The starting design is a nanobody of 126 residues that finds no well-defined pose on its target, an HTH hxlR-type domain-containing protein from Pseudomonadota. Every structure and every effect on binding here is computed, not measured.

Target: MDINLLVKLTARAWSLPILAHLNRGVPGRQAPLLAATGAGRTAFAASLAHLAQLGLLERNPGHGHPLRPEFRLTATGQEAAAMAARLIGTVSGTAQDALLRRSWTVPILALTGQPRRFSAIRSDLSPITDRALSVSLKQLEDHDWLRRDLDLSQRVPFPIYSAANLGAELNRAIGLEGG

Starting nanobody: QVQLQESGGGLVQAGGSLRLSCAASGSNISHLDMGWYRQAPGKEREFVAGIISDVFTNYADSVKGRFTISRDNAKNTVYLQMNSLKPEDTAVYYCAVDGPDSSSGSYGDGDYGLYWGQGTQVTVSS

Residues are numbered sequentially along each chain, not by an antibody scheme. Each trial edits the incumbent, the best design so far.

What does S102P, in the binder's CDR3, do?

Result: The predicted effect is negative. Proline restricts the backbone and removes a hydroxyl, but neither version settles on the target, so no contact explains the decline.

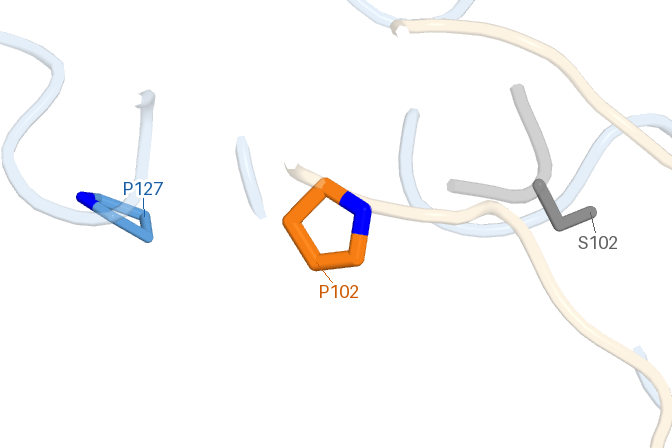
S102P near target P127, with the old binder laid onto the new pose, the old side chain gray, the new one orange and the target blue. Only one of the repeated predictions is pictured each time, with dashes for its possible hydrogen bonds; the text follows the consensus of the predictions, so the two can differ.

And S102A, at the same position?

Result: The variant ranks worse than the starting design, and its pose is also uncertain. Both replacements remove serine's hydroxyl, but without a reliable interface we cannot tell whether that matters.

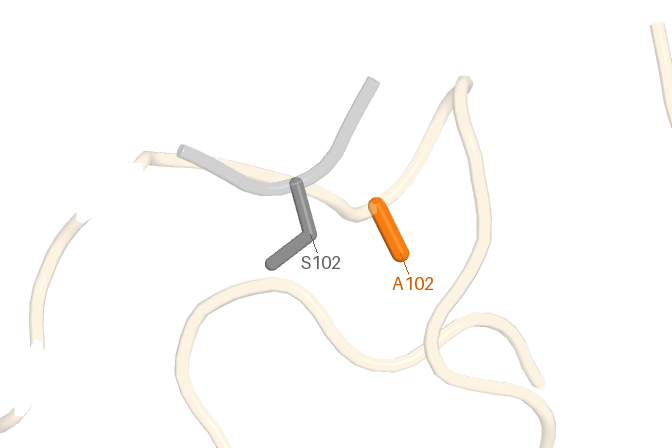
S102A, with the old binder laid onto the new pose and no target residue close enough to draw.

What happens with G99I and Y112E, both in CDR3?

Result: Predicted affinity increases, and this becomes the incumbent. A pose now emerges, with the binder's E112 forming a backbone hydrogen bond to target R68, while I99 makes no consistent contact. The pair may favor a useful CDR3 shape, though neither edit can be credited alone.

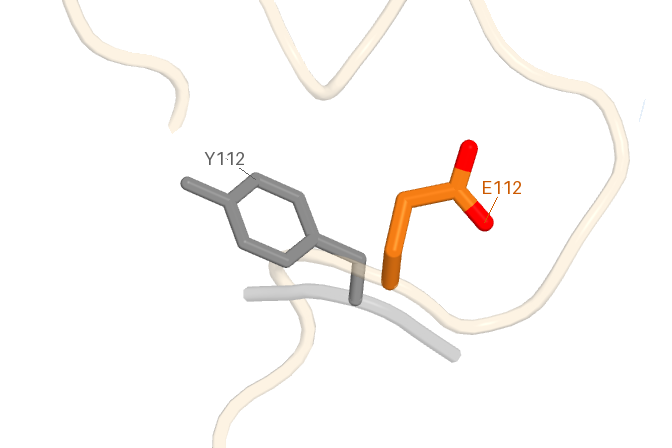
Y112E, with no target residue close enough to draw.

How does D111L, in CDR3, compare?

Result: It is predicted to impair binding. The binder's D111 hydrogen-bonds to H65 in a target loop, and with leucine the pose becomes uncertain. Leucine's side chain cannot accept a hydrogen bond, which suggests that this spot needs a polar partner.

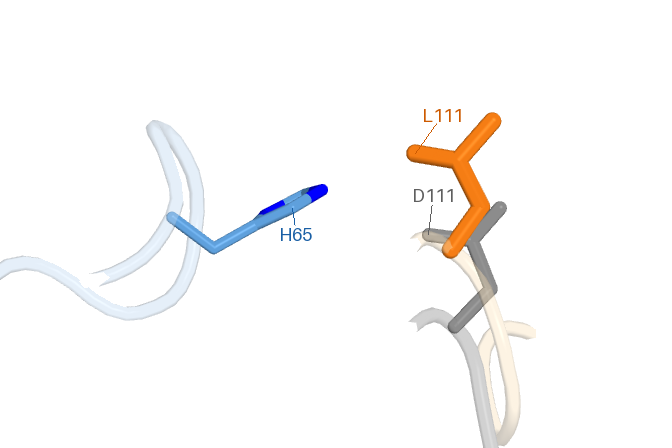
D111L beside target H65.

What follows from Y107N with D109T, also in CDR3?

Result: The predicted effect is about neutral, and the incumbent stays. The binder's Y107 rests against target P32 and makes a backbone hydrogen bond to target R29, while its D109 forms a salt bridge with R29. Afterward, N107 only grazes R29 and P32, and T109 only brushes target H65 and R68. The lost contacts seem dispensable here.

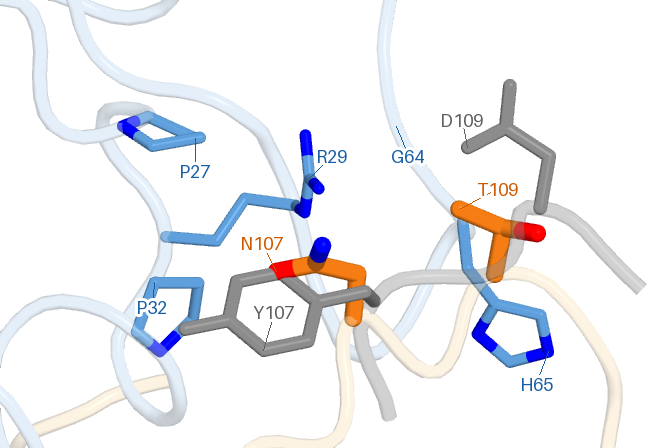
Y107N and D109T with target P27, R29, P32, G64 and H65.

What about D98Q, near the start of CDR3?

Result: Predicted affinity decreases. The binder's D98 lies against target R68 and forms a salt bridge with it, whereas the glutamine variant has no reliable pose. Glutamine is polar but longer and uncharged, so a short acidic side chain probably suits this arginine better.

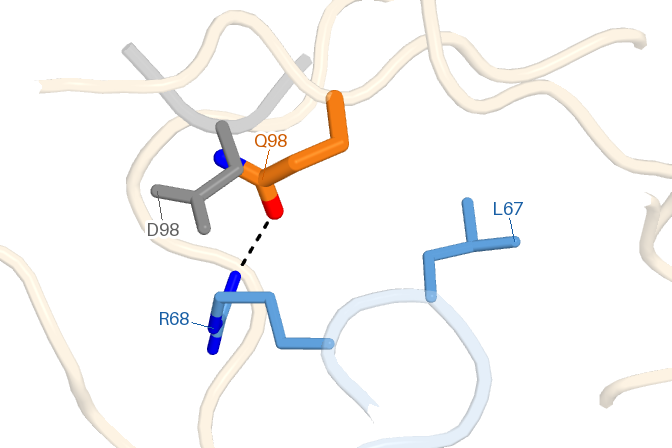
D98Q with target L67 and R68.

Where do F56V in CDR2 and E112D in CDR3 take the design?

Result: It is expected to be a much weaker binder, and the pose is lost. In the incumbent, F56 packs against target A52 and F71, and E112 has its backbone hydrogen bond to target R68. Valine offers less nonpolar surface than the ring, and aspartate keeps the charge but shortens its reach. Either change could be responsible.

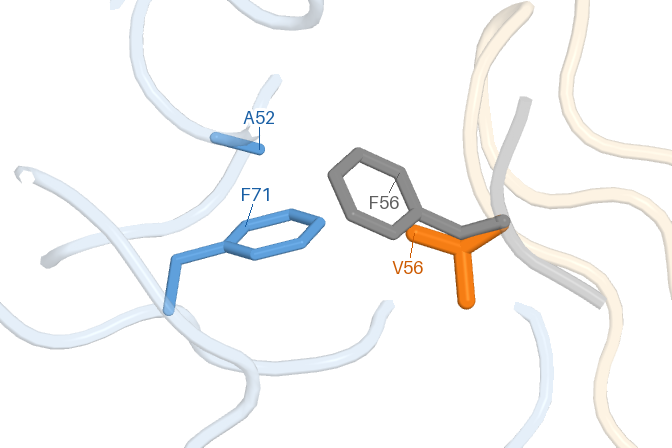
F56V with target A52 and F71, the variant laid onto the earlier design's pose.

What does H31Y, in CDR1, do?

Result: The predicted effect is positive, and the edit is carried forward. Histidine hardly reaches target T42, whereas tyrosine packs against both T42 and A45. Its larger ring plausibly covers these small helical residues better.

CDR2 contacts shift too. The binder's V55 now meets target Q53 and its F56 meets target E58 and R59, while its S53 loses a hydrogen bond to target Q30. Some of the gain may come from this resettling.

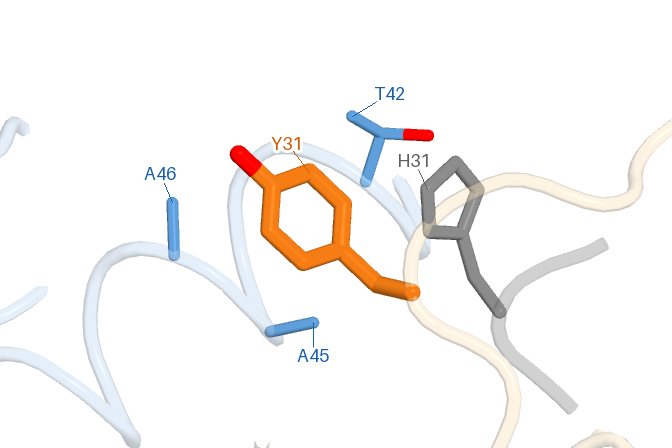
H31Y with target T42, A45 and A46.

How do D33T in CDR1 and A96Q at the base of CDR3 fare?

Result: The pair ranks far worse. Beforehand, the binder's D33 hydrogen-bonds to target Q30 and its A96 lies at the fringe of target L67; afterward, no clear pose remains. Branched threonine may miss the bond, or the much larger glutamine may crowd the loop's base.

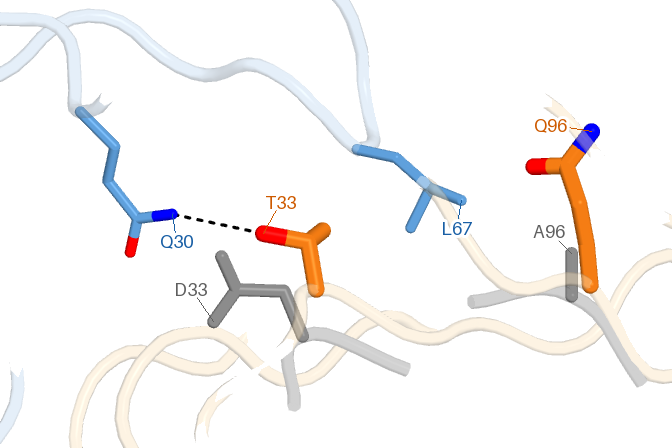
D33T and A96Q with target Q30 and L67.

What comes of N28W in CDR1 with L114Y in CDR3?

Result: Together they are predicted to impair binding. The binder's N28 hydrogen-bonds to target R41 through both backbone and side chain, whereas tryptophan only packs against it. Y114 keeps leucine's contact with target L67, adds a hydrogen bond to that residue's backbone and reaches target R68.

Meanwhile, the binder's Y37 and D111 lose their hydrogen bonds to target H65. The added packing apparently does not repay the polar contacts given up.

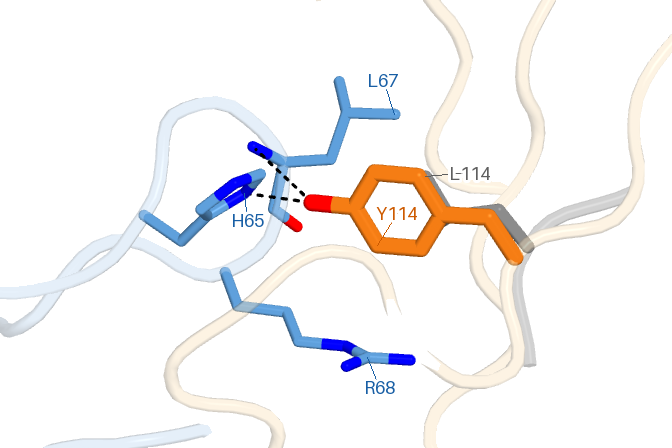
L114Y with target H65, L67 and R68.

Where do S106K and L114R, both in CDR3, lead?

Result: Predicted affinity decreases sharply, and the pose becomes uncertain. The binder's S106 only skims target A31, but its L114 sits against target L67. Arginine is a poor match for that nonpolar neighbor, and both edits add positive charge facing an arginine-rich site. Either could contribute.

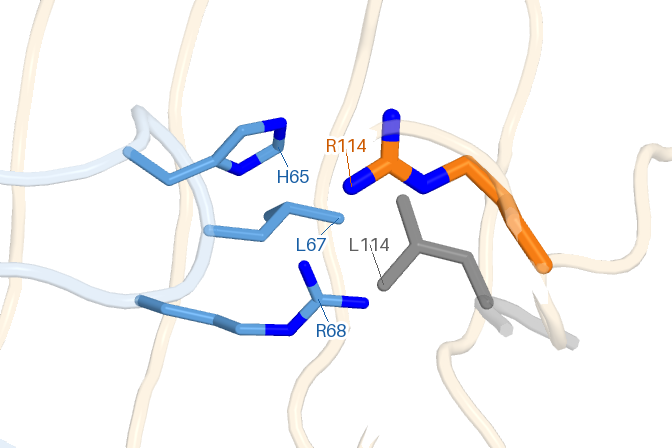
L114R with target H65, L67 and R68.

What happens when Y31D in CDR1 accompanies D111L in CDR3?

Result: The predicted effect is strongly negative, with no dependable pose. The edits remove the binder's ring from target T42 and A45 and its hydrogen-bond partner for target H65. D111L was unfavorable alone on an earlier incumbent, so we cannot assign the whole loss to position 31.

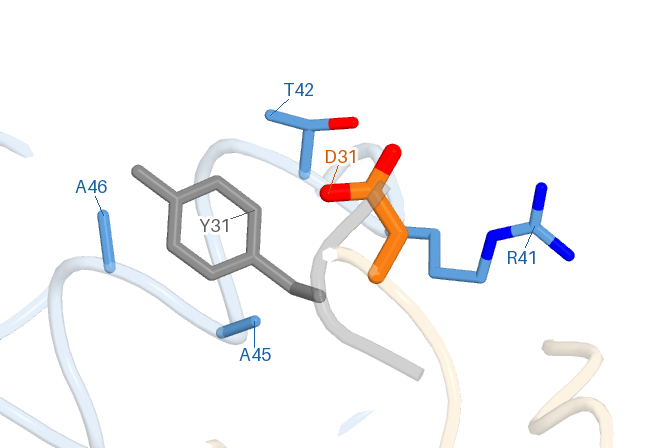
Y31D with target R41, T42, A45 and A46.

How about S53I in CDR2 with P100L in CDR3?

Result: The design is expected to be a stronger binder and becomes the incumbent. The binder's S53 makes only glancing contact with target Q30, L48, A49 and F71, while isoleucine packs against the last three. Its branched hydrocarbon seems well suited to this nonpolar patch between helix and strand.

The binder's L100 keeps proline's contact with target Q30 and extends to target R41, against which its I99 stops packing. The gain belongs to the pair.

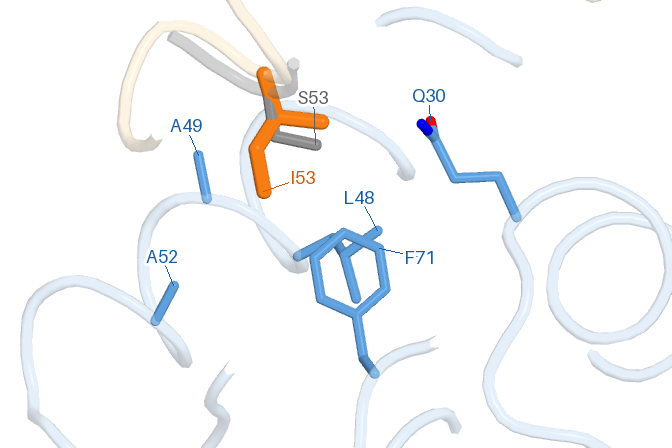
S53I with target Q30, L48, A49, A52 and F71.

What do G105D and G110S, in CDR3, change?

Result: Predicted affinity is essentially unchanged, so neither is kept. Binder position 105 lacks a consistent contact before and after. S110 retains glycine's backbone hydrogen bond to target R68 and adds one to target H65, while the binder's Y107 loses its packing against target A31. These changes may offset one another.

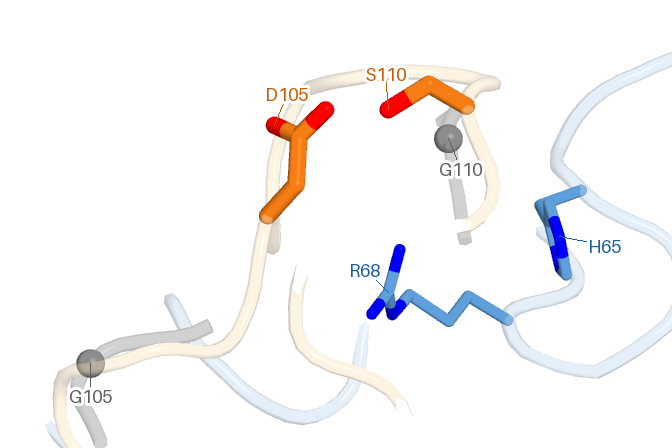
G110S and G105D with target H65 and R68.

What is the effect of Y107F with G113L, again in CDR3?

Result: The variant ranks much worse and has no settled pose. In the incumbent, Y107 packs against target A31 and P32, and G113 lies at the edge of target R68. Phenylalanine keeps the ring, and position 107 earlier tolerated asparagine alongside D109T. Suspicion therefore falls on leucine crowding or reshaping the loop, although the missing hydroxyl cannot be excluded.

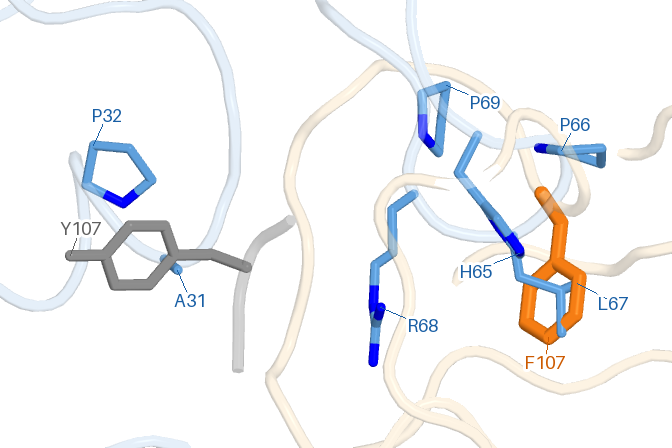
Y107F with target A31, P32 and H65 through P69, the variant laid onto the earlier design's pose.

How do D33N and M34V, in CDR1, perform?

Result: They are predicted to improve binding, and both are kept. The binder's N33 preserves aspartate's hydrogen bond to target Q30 and adds one to the backbone of target L67. Unlike a carboxylate, an amide can donate as well as accept, which may explain the new bond.

Like methionine, the binder's V34 only brushes L67, though it could act indirectly. The gain comes despite Y31 losing its packing against target A46 and A49, and I53 losing its own against A49.

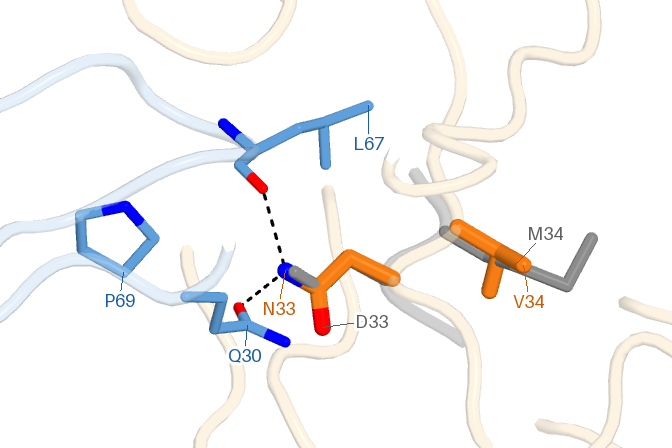
D33N and M34V with target Q30, L67 and P69.

What do S102P and G110S, in CDR3, do on this incumbent?

Result: The variant ranks about the same and is not adopted. The binder's P102 packs against target L34 and A35, where serine has no regular contact. S110 keeps glycine's backbone hydrogen bond to target R68 but loses the one to target H65. Proline was unfavorable in the starting design, so its effect may depend on context.

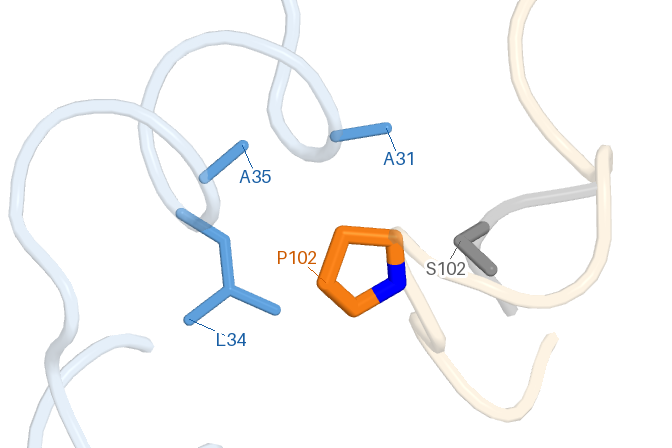
S102P with target A31, L34 and A35.

The best design overall carries H31Y, D33N, M34V, S53I, G99I, P100L and Y112E. It ranks far better than the start and has a well-defined predicted interface.

Final nanobody: QVQLQESGGGLVQAGGSLRLSCAASGSNISYLNVGWYRQAPGKEREFVAGIIIDVFTNYADSVKGRFTISRDNAKNTVYLQMNSLKPEDTAVYYCAVDILDSSSGSYGDGDEGLYWGQGTQVTVSS

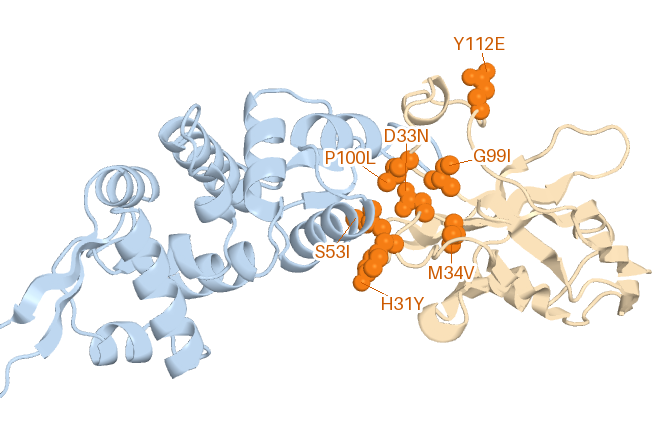
The final complex, with the target pale blue, the binder pale orange and side chains that differ from the start as orange spheres.

So what does this target want? Around its H65 to P69 loop, the predictions favor a mix of polar and nonpolar partners. The binder's acidic D98 pairs with R68, while D111 and framework Y37 hydrogen-bond to H65. The CDR3 backbone at G105, G108 and G110 also bonds to R68. Nonpolar F47, I52 and L114 cover target L67, the amide of N33 links its backbone to target Q30, and N58 bonds to the backbone of target P66.

On the helices and neighboring strands, the predictions favor substantial nonpolar or aromatic side chains: binder Y31 over T42 and A45, I53 against L48 and F71, V55 and F56 around A52, and L100 against Q30 and L34. Binder positions 102, 105, 109 and 110 appear more tolerant.

The clearest things to avoid, according to the predictions, are removing the charge at binder position 98 and putting leucine at 111. Paired edits also argue, less certainly, against shrinking F56 or E112, placing threonine at 33, adding bulk at 28, 96, 113 or 114, and bringing positive charge toward this arginine-rich surface.